How does a small helical protein hold on to a surface made largely of loops and strands, where charged side chains sit among hydrophobic ones and exposed backbone? Polar groups give up water on binding and need partners in return, while hydrophobic groups need a close fit. That is the problem posed by this site on a ubiquitin-like domain-containing protein from flowering plants (Mesangiospermae).

The target sequence, possibly one domain of the protein: MKVTVVSRSGRELVKGGLELNDSASVADLQEAIYKRTKKFYPSRQRLTLPLPPGSKDRPIVLNYKKSLKDYCDGNSDNITVVFKDLGPQVSYARFFSGSTWVL

The starting minibinder, 71 residues long: SLELIYINMFNQIESEASTQEELEKKFIELLRFMKEQGYLELFVDIYAYAKEYADEADVKALLKAYKEVNQ

Here is the predicted structure of the unmutated complex.
């Protein structure tokens, strides 16, 4: 399947898109983006579905554990996703939930 | 650091909220939690992060929530 990755301005983040297995997960997409960009590791990425122009809805955020096909309505051959950089990340949220923390 | 934990909570709220109203409500809840813990001054760090990386509408929601919590 072909994945087109665009910024919120509409410019391609990854020129020519990405070719992934038809069973690929959102996590697989995040890893492929990292390999092509060398900068945006998975936890730095927010991936959303494109909204129709003029929509006031909040975009659907792609779930890390779901397959990309879960987001493909009627077109399983390609998908467009919108990328947002979350900046440098620290994994304290996972650490905090799994260990004692002094508040 | 603790400010990074709260920034991560901000990001999680941004990703989970389905409506602007839900976003504002969850930001109020986060900032009330920070106030109860004695760390509301760390709002400055969340706001600086959001001004750089978050959407303008989300920054406005965060600031609105702060004004409500800090009154």
């Amino acid at each position: 399947m072909k994945v087109t990755v665009v910024s919120r301005s509409g410019r391609e983040l990854v020129k020519g898109g990405l070719e992934l297995n038809d069973s690929a997960s959102v996590a697989d997409l995040q890893e492929a983006i990292y390999k092509r960009t060398k900068k945006f590791y998975p936890s730095r990425q927010r991936l959303t579905l494109p909204l129709p122009p003029g929509s006031k809805d909040r975009p659907i955020v792609l779930n890390y554990k779901k397959s990309l096909k879960d987001y493909c309505d009627g077109n399983s051959d390609n998908i467009t996703v919108v990328f947002k950089d979350l900046g440098p990340q620290v994994s304290y949220a996972r650490f905090f939930s799994g260990s004692t923390w002094v508040l | 650091s603790l400010e990074l934990i709260y920034i991560n909570m901000f990001n999680q709220i941004e990703s989970e909220a389905s409506t602007q109203e839900e976003l504002e409500k969850k930001f109020i809840e986060l900032l009330r939690f920070m106030k109860e813990q004695g760390y509301l001054e760390l709002f400055v760090d969340i706001y600086a992060y959001a001004k750089e990386y978050a959407d303008e509408a989300d920054v406005k929601a965060l600031l609105k929530a702060y004004k409500e919590v800090n009154q």

Nothing here has been assayed; all structures and effects on binding are a model's predictions.

At the start, the binder's helix 1 lies against target R46, V61, V90 and Y92, helices 2 and 4 meet target R58, and helix 3 meets target L86 and G87. Each design is made from the running best and compared with it.

## Position 18

Binder S18, in the loop after helix 1, only grazes target R58. What follows from swapping S to R at position 18?

The design ranks higher and becomes the running best. The new arginine hydrogen-bonds to the backbone of target R58 and P59, while the pose shifts and binder S15 eases off target V61. The likely advantage is reach: arginine can donate hydrogen bonds to carbonyls too distant for serine.

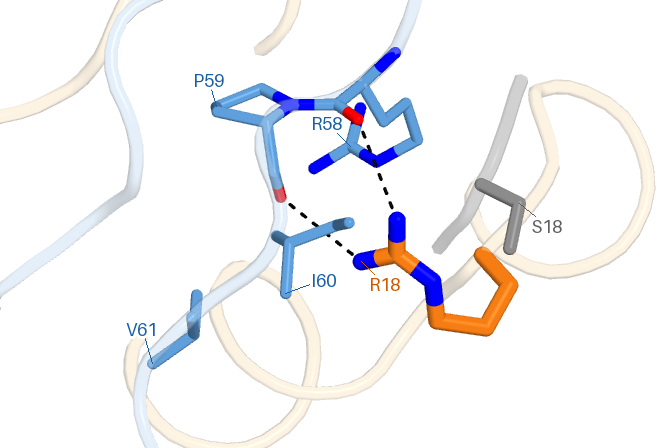
S to R at position 18, with the old side chain gray, the new one orange, and target R58, P59, I60 and V61 blue. Here and below, any dashes link polar atoms that lie close in one sampled model; a bond that most other predictions lack is treated as absent in the text.

## Position 58

In helix 4, binder D58 forms a salt bridge with target R58. How does D to W at position 58 fare?

It underperforms in silico, so aspartate stays. Tryptophan merely brushes target K84, and the binder shifts. Binder E14 picks up a salt bridge to target R58, among other new contacts, but binder Y53 loses a backbone hydrogen bond to target K84. The gains apparently cannot repay the loss of the original charge pair.

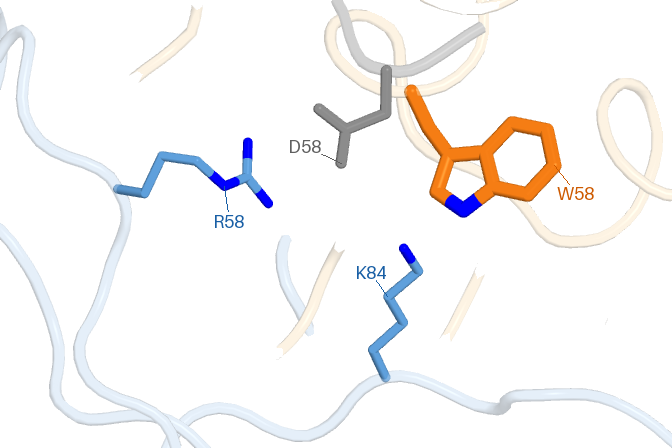
D to W at position 58, with target R58 and K84.

## Positions 20 and 55

Binder Q20 in helix 2 skims target R58, and binder D55, in the loop after helix 3, forms salt bridges with target R8 and K84. What happens with Q to V at position 20 plus D to P at position 55?

The pair ranks far lower and is dropped. The model cannot place the binder with confidence. Proline removes a charge and restricts the backbone, which makes it a plausible culprit, but the two swaps cannot be separated.

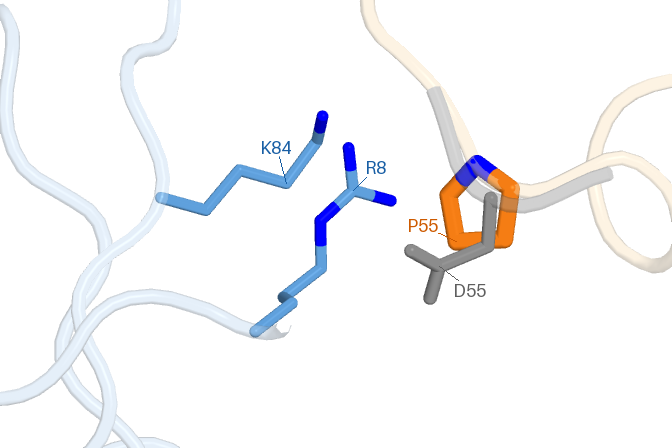
D to P at position 55, with target R8 and K84.

## Position 23

Binder L23 in helix 2 rests against target R58. Does L to N at position 23 suit that charged neighbour?

The design comes out far behind in the prediction, with no reliable bound arrangement. Arginine has a hydrocarbon stem beneath its charged tip, and leucine probably gives it a nonpolar surface that asparagine cannot.

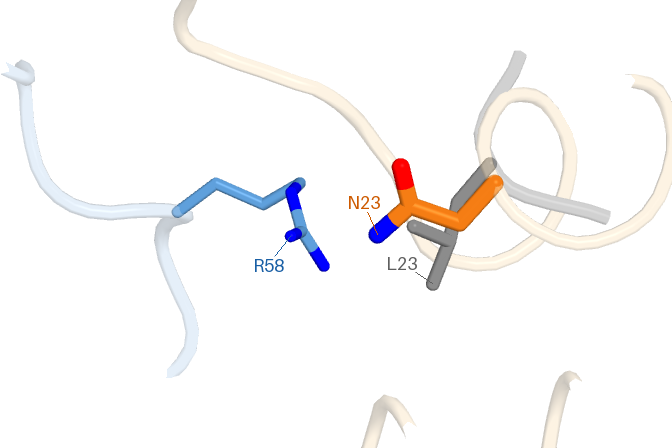
L to N at position 23, laid onto the earlier design's pose, with target R58.

## Positions 49 and 55

Binder Y49 in helix 3 hydrogen-bonds to the backbone of target L86, while binder D55 pairs with target R8 and K84. What comes of Y to I at position 49 with D to Y at position 55?

This design underperforms by a wide margin, and its placement is uncertain. Isoleucine has no hydroxyl for the hydrogen bond, and tyrosine has no charge for the salt bridges. Either loss, or both, could be responsible.

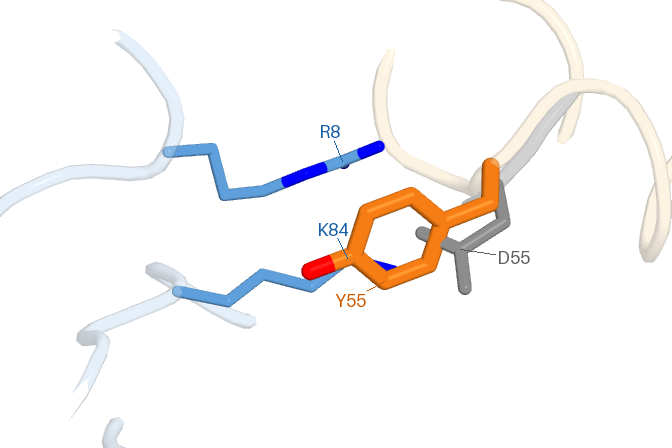
D to Y at position 55, overlaid on the earlier design's pose, with target R8 and K84.

## Positions 14 and 15

In helix 1, binder E14 lies against target R46, forms salt bridges with it and target K84, and bonds through its backbone to target R58. Binder S15 hardly reaches target R46 and V61. How do E to I at position 14 and S to D at position 15 work together?

They outperform the running best in silico, and both are carried forward. Isoleucine keeps the packing and the backbone bond, while aspartate takes over the salt bridge to target R46 and contacts target V61. In the shifted pose, binder M9 meets target W101 and binder N11 adds a hydrogen bond to target R46. Dividing packing and charge between neighbours may fit better, though neither swap can be credited alone.

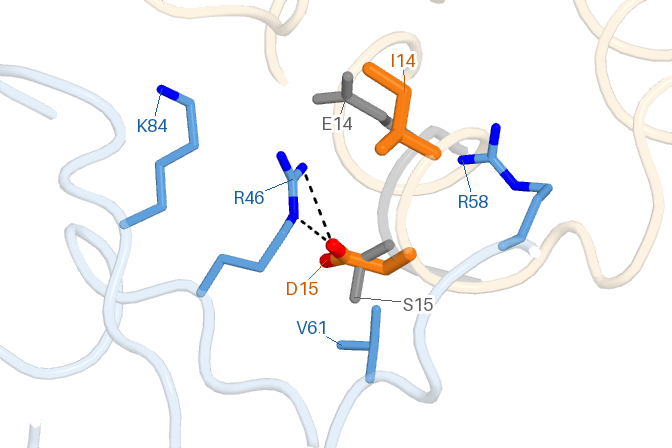
E to I at position 14 and S to D at position 15, with target R46, R58, V61 and K84.

## Glutamine at position 18

In the new running best, binder R18 makes only glancing contact with target R58. What does R to Q at position 18 do?

The design ranks about level, and arginine stays. Glutamine touches just as lightly, and binder A17 loses its backbone hydrogen bond to target R58. Arginine's earlier advantage seems to have faded as the pose moved, so a residue's role is worth rechecking after each accepted swap.

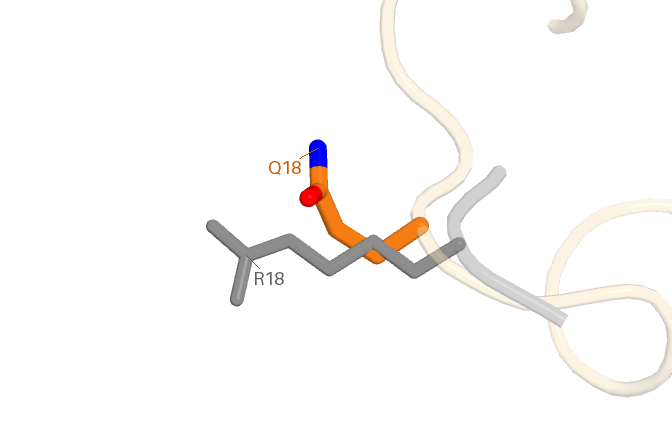
R to Q at position 18, with no target residue near enough to draw.

## Position 53

Binder Y53 in helix 3 lies across target L86 and G87, and its backbone bonds to target K84. Where does Y to Q at position 53 land?

It ranks far lower, and the model finds no convincing docking. Glutamine retains the backbone groups, so the likelier loss is the flat ring, well suited to lying against a glycine-containing loop.

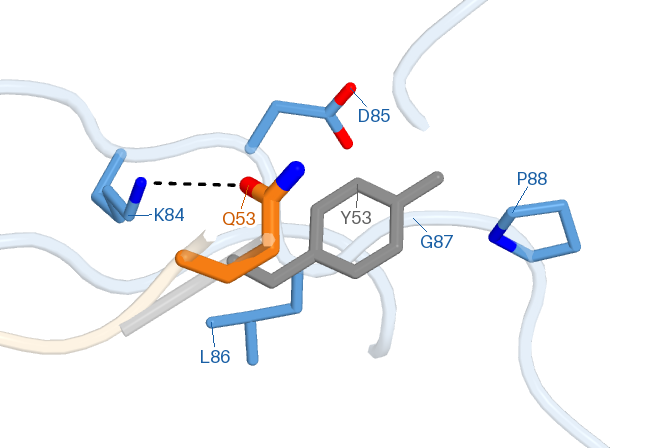
Y to Q at position 53, with target K84 through P88.

## Position 20

Binder Q20 still sits at the fringe of target R58. What is the effect of Q to Y at position 20?

The design comes out far ahead in the prediction and becomes the running best. Tyrosine settles against target R58, plausibly because an aromatic face complements both arginine's stem and its flat, positive tip. Elsewhere, binder L4 trades target V90 for Q89, binder Y49 also reaches target Q89, and binder Y53 gives up its backbone bond to target K84.

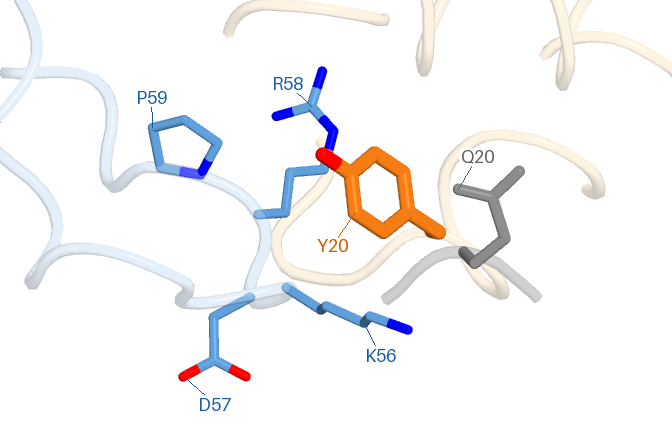
Q to Y at position 20, with target K56, D57, R58 and P59.

## Position 49

Binder Y49 now leans on target L86 and Q89 while keeping its hydrogen bond to the backbone of the former. How does Y to E at position 49 compare?

It underperforms heavily, leaving no trustworthy pose to inspect. Charged glutamate cannot donate a hydrogen bond as tyrosine can, and it has no ring, so it probably fails at both of the old residue's jobs.

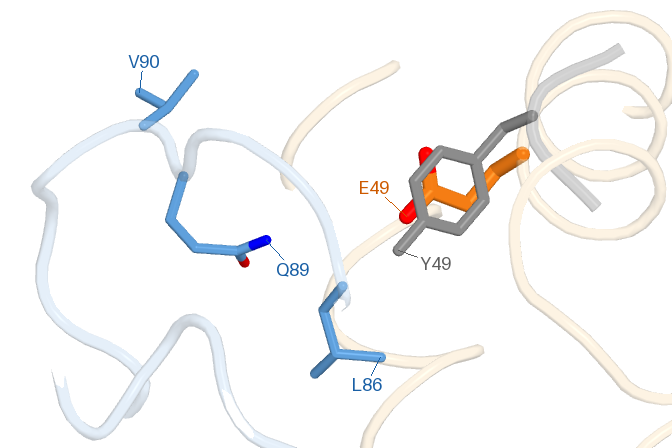
Y to E at position 49, with target L86, Q89 and V90.

## Valine at position 53

The ring of binder Y53 covers target L86 and G87. What about a small hydrophobic residue, with Y to V at position 53?

The design ranks far below the running best. Valine reaches target L86 but not G87, and binder L4 and Y49 both lose target Q89. Hydrophobic character alone appears insufficient here.

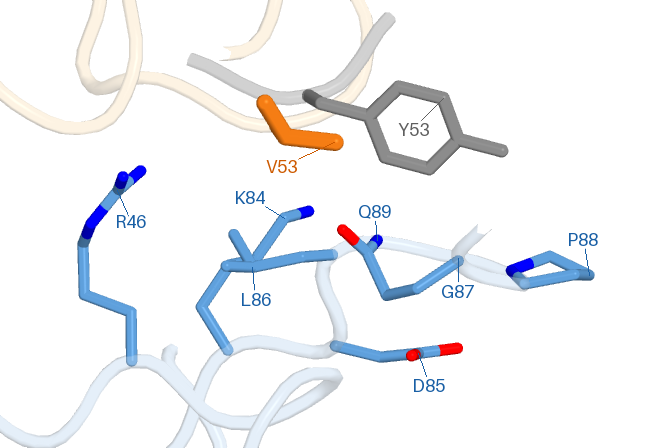
Y to V at position 53, with target R46 and K84 through Q89.

## Methionine at position 53

Binder Y53 remains against target L86 and G87. How does a long, flexible side chain do, with Y to M at position 53?

This too comes out far behind. Methionine contacts target L86 and misses G87; binder Y49 loses its packing with target L86 and Q89, and binder L4 moves from target Q89 to V90. Together, the glutamine, valine and methionine swaps suggest that the ring's shape matters, perhaps also for seating its neighbours.

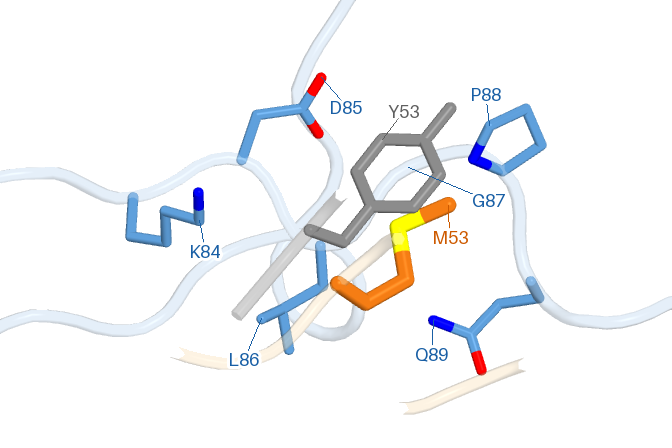
Y to M at position 53, with target K84 through Q89.

## Isoleucine at position 23

Binder L23 presses against target R58. What changes with its isomer, in the swap L to I at position 23?

The design ranks lower. Isoleucine still lies against target R58, and the contacts do not explain the drop. Branching nearer the backbone may suit this helix less well.

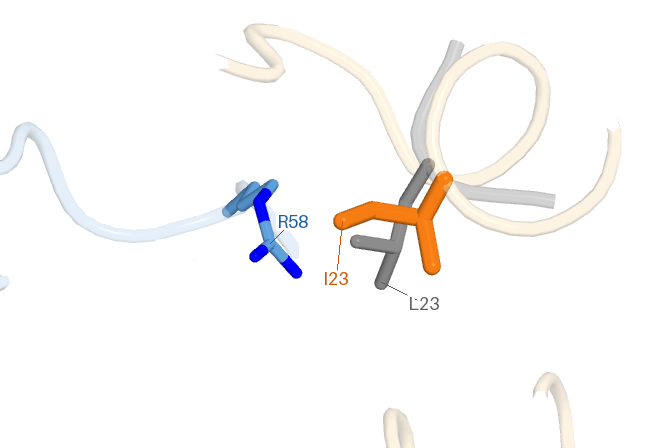
L to I at position 23, with target R58.

## Positions 5 and 23

Binder I5 in helix 1 now contacts target L103, and binder L23 flanks target R58. What results from I to V at position 5 with L to A at position 23?

The pair underperforms in silico. Valine has no lasting target contact, and alanine scarcely reaches target R58. Lost nonpolar contact is the likely cost, though each swap's share is unknown.

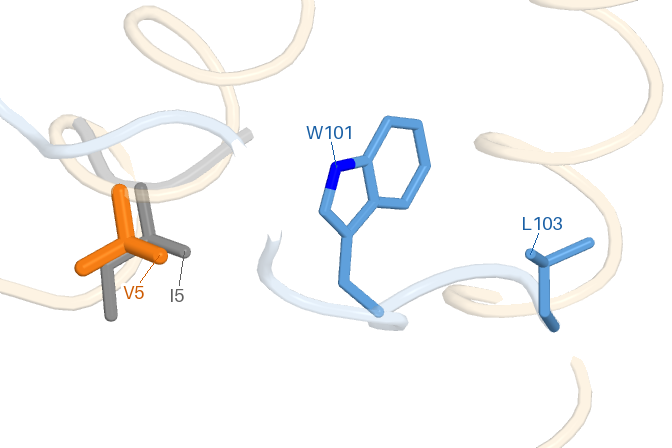
I to V at position 5, with target W101 and L103.

## Position 12

Binder Q12 in helix 1 lightly brushes target F96, S97 and G98. How does Q to V at position 12 rank?

It comes out about even and is not kept. Valine only grazes target R94, and binder Y49 gains contact with target V90. Neither side chain at position 12 engages firmly, which may explain the tolerance.

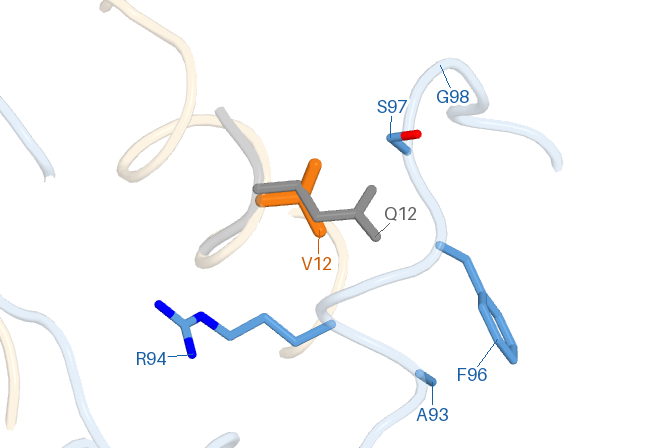
Q to V at position 12, with target A93, R94, F96, S97 and G98.

## Position 55

By now, binder D55 forms its salt bridge with target R8 alone. What does D to E at position 55 bring?

The ranking is essentially unchanged, so aspartate stays. Glutamate preserves the salt bridge and also lies along target R8. Charge seems to matter more than length, which fits the poor showing of both paired swaps that remove it.

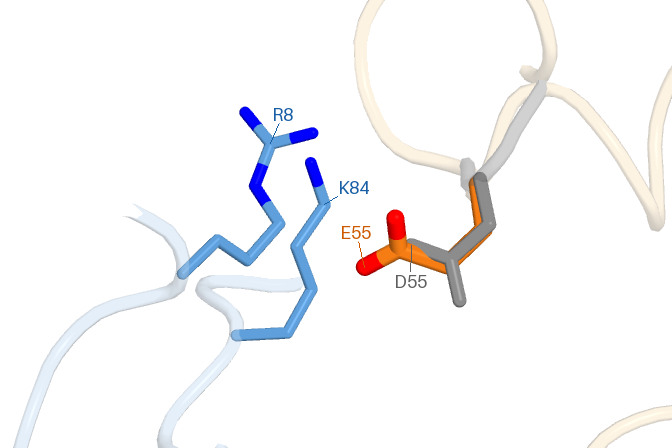
D to E at position 55, with target R8 and K84.

## Position 15

Binder D15 pairs with target R46 and touches target V61. What happens with D to F at position 15?

The design comes out behind in the prediction. Phenylalanine nestles among target R46, V61, L86, F95 and F96, binder Y49 reaches target V90, and binder D55 gains a salt bridge to target R46. Yet that arginine loses its partner at position 15, its hydrogen bonds with binder N11 and its packing with binder I14. Broader contact apparently does not make up for this network.

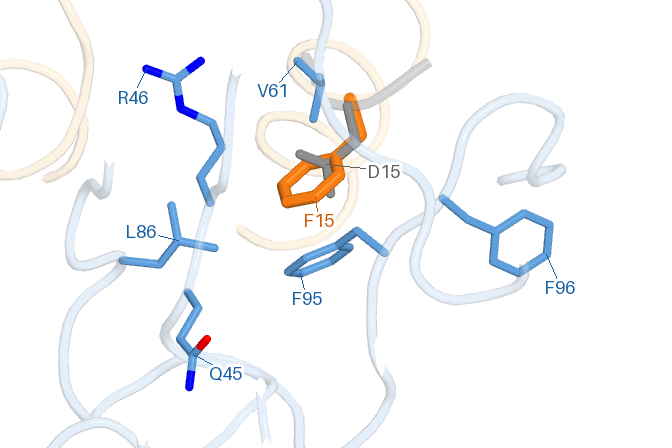
D to F at position 15, with target Q45, R46, V61, L86, F95 and F96.

## Tryptophan at position 18

Binder R18 still has only faint contact with target R58. How does R to W at position 18 turn out?

It ranks far lower. Tryptophan engages no more than arginine, but the pose shifts and binder L4 and Y49 lose target Q89. Local contacts do not account for so large a drop. Since glutamine is tolerated in an earlier design, bulk is a likelier cause than lost charge.

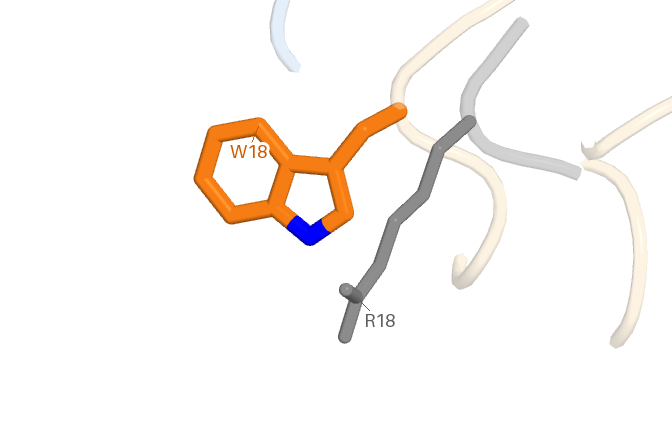
R to W at position 18, with no target residue close enough to show.

## Positions 17 and 41

Binder A17, in the loop after helix 1, bonds through its backbone to target R58, while binder E41 in helix 3 has no persistent target contact. What follows from A to Y at position 17 with E to D at position 41?

The design underperforms and is set aside. Tyrosine keeps the backbone bond, meets target F96 and hydrogen-bonds to the backbone of target G98. Binder R18 gains hydrogen bonds with target R58 but brings like charges together, while binder Y49 loses packing with target L86 and Q89, and binder L4 with target Q89. These costs may outweigh the gains, or aspartate may weaken helix 3; the pairing leaves that open.

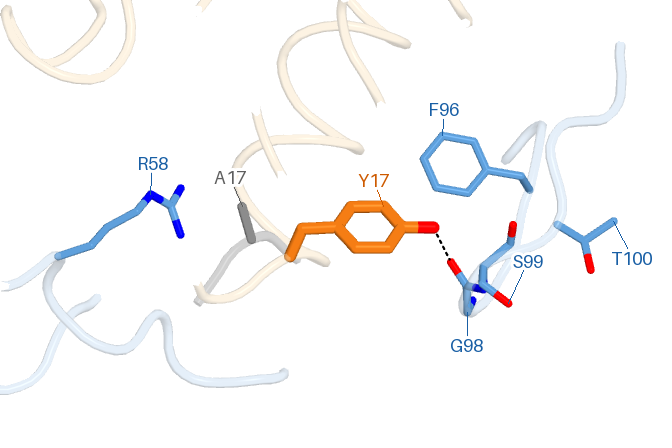
A to Y at position 17, with target R58, F96, G98, S99 and T100.

## What the predictions favor

The overall best ranks far above the start. It carries E to I at position 14, S to D at position 15, S to R at position 18 and Q to Y at position 20.

Its sequence: SLELIYINMFNQIIDEARTYEELEKKFIELLRFMKEQGYLELFVDIYAYAKEYADEADVKALLKAYKEVNQ

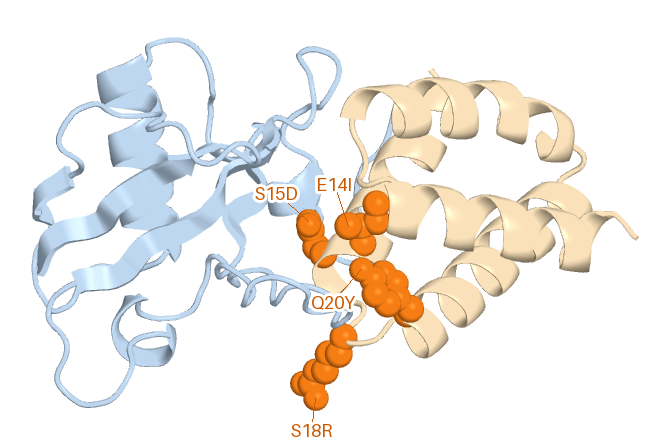
The final complex, with the target pale blue, the binder pale orange, and side chains that differ from the start as orange spheres.

The predictions favor surrounding the target's arginines with both packing and polar partners. Target R58 is best served by an aromatic ring at binder position 20, leucine at 23 and aspartate at 58, with backbone hydrogen bonds from 14 and 17. Target R46 suits the combination of binder N11, I14 and D15. Target R8 pairs with an acid at binder position 55, where aspartate and glutamate do about equally well.

Along the target loop from L86 to Q89, the model prefers tyrosines at binder positions 49 and 53, the first for its hydrogen bond and packing, the second apparently for its broad ring. Binder L4 and I5 add contact with target Q89 and L103, while binder position 12 accepts either glutamine or valine.

For predicted binding, the things to avoid are replacing those tyrosines with nonaromatic residues, trading salt-bridging acids for large rings, shortening or reshaping binder L23, and putting tryptophan at position 18. A swap that adds contacts can still rank lower, so each gain needs weighing against what moves elsewhere in the interface.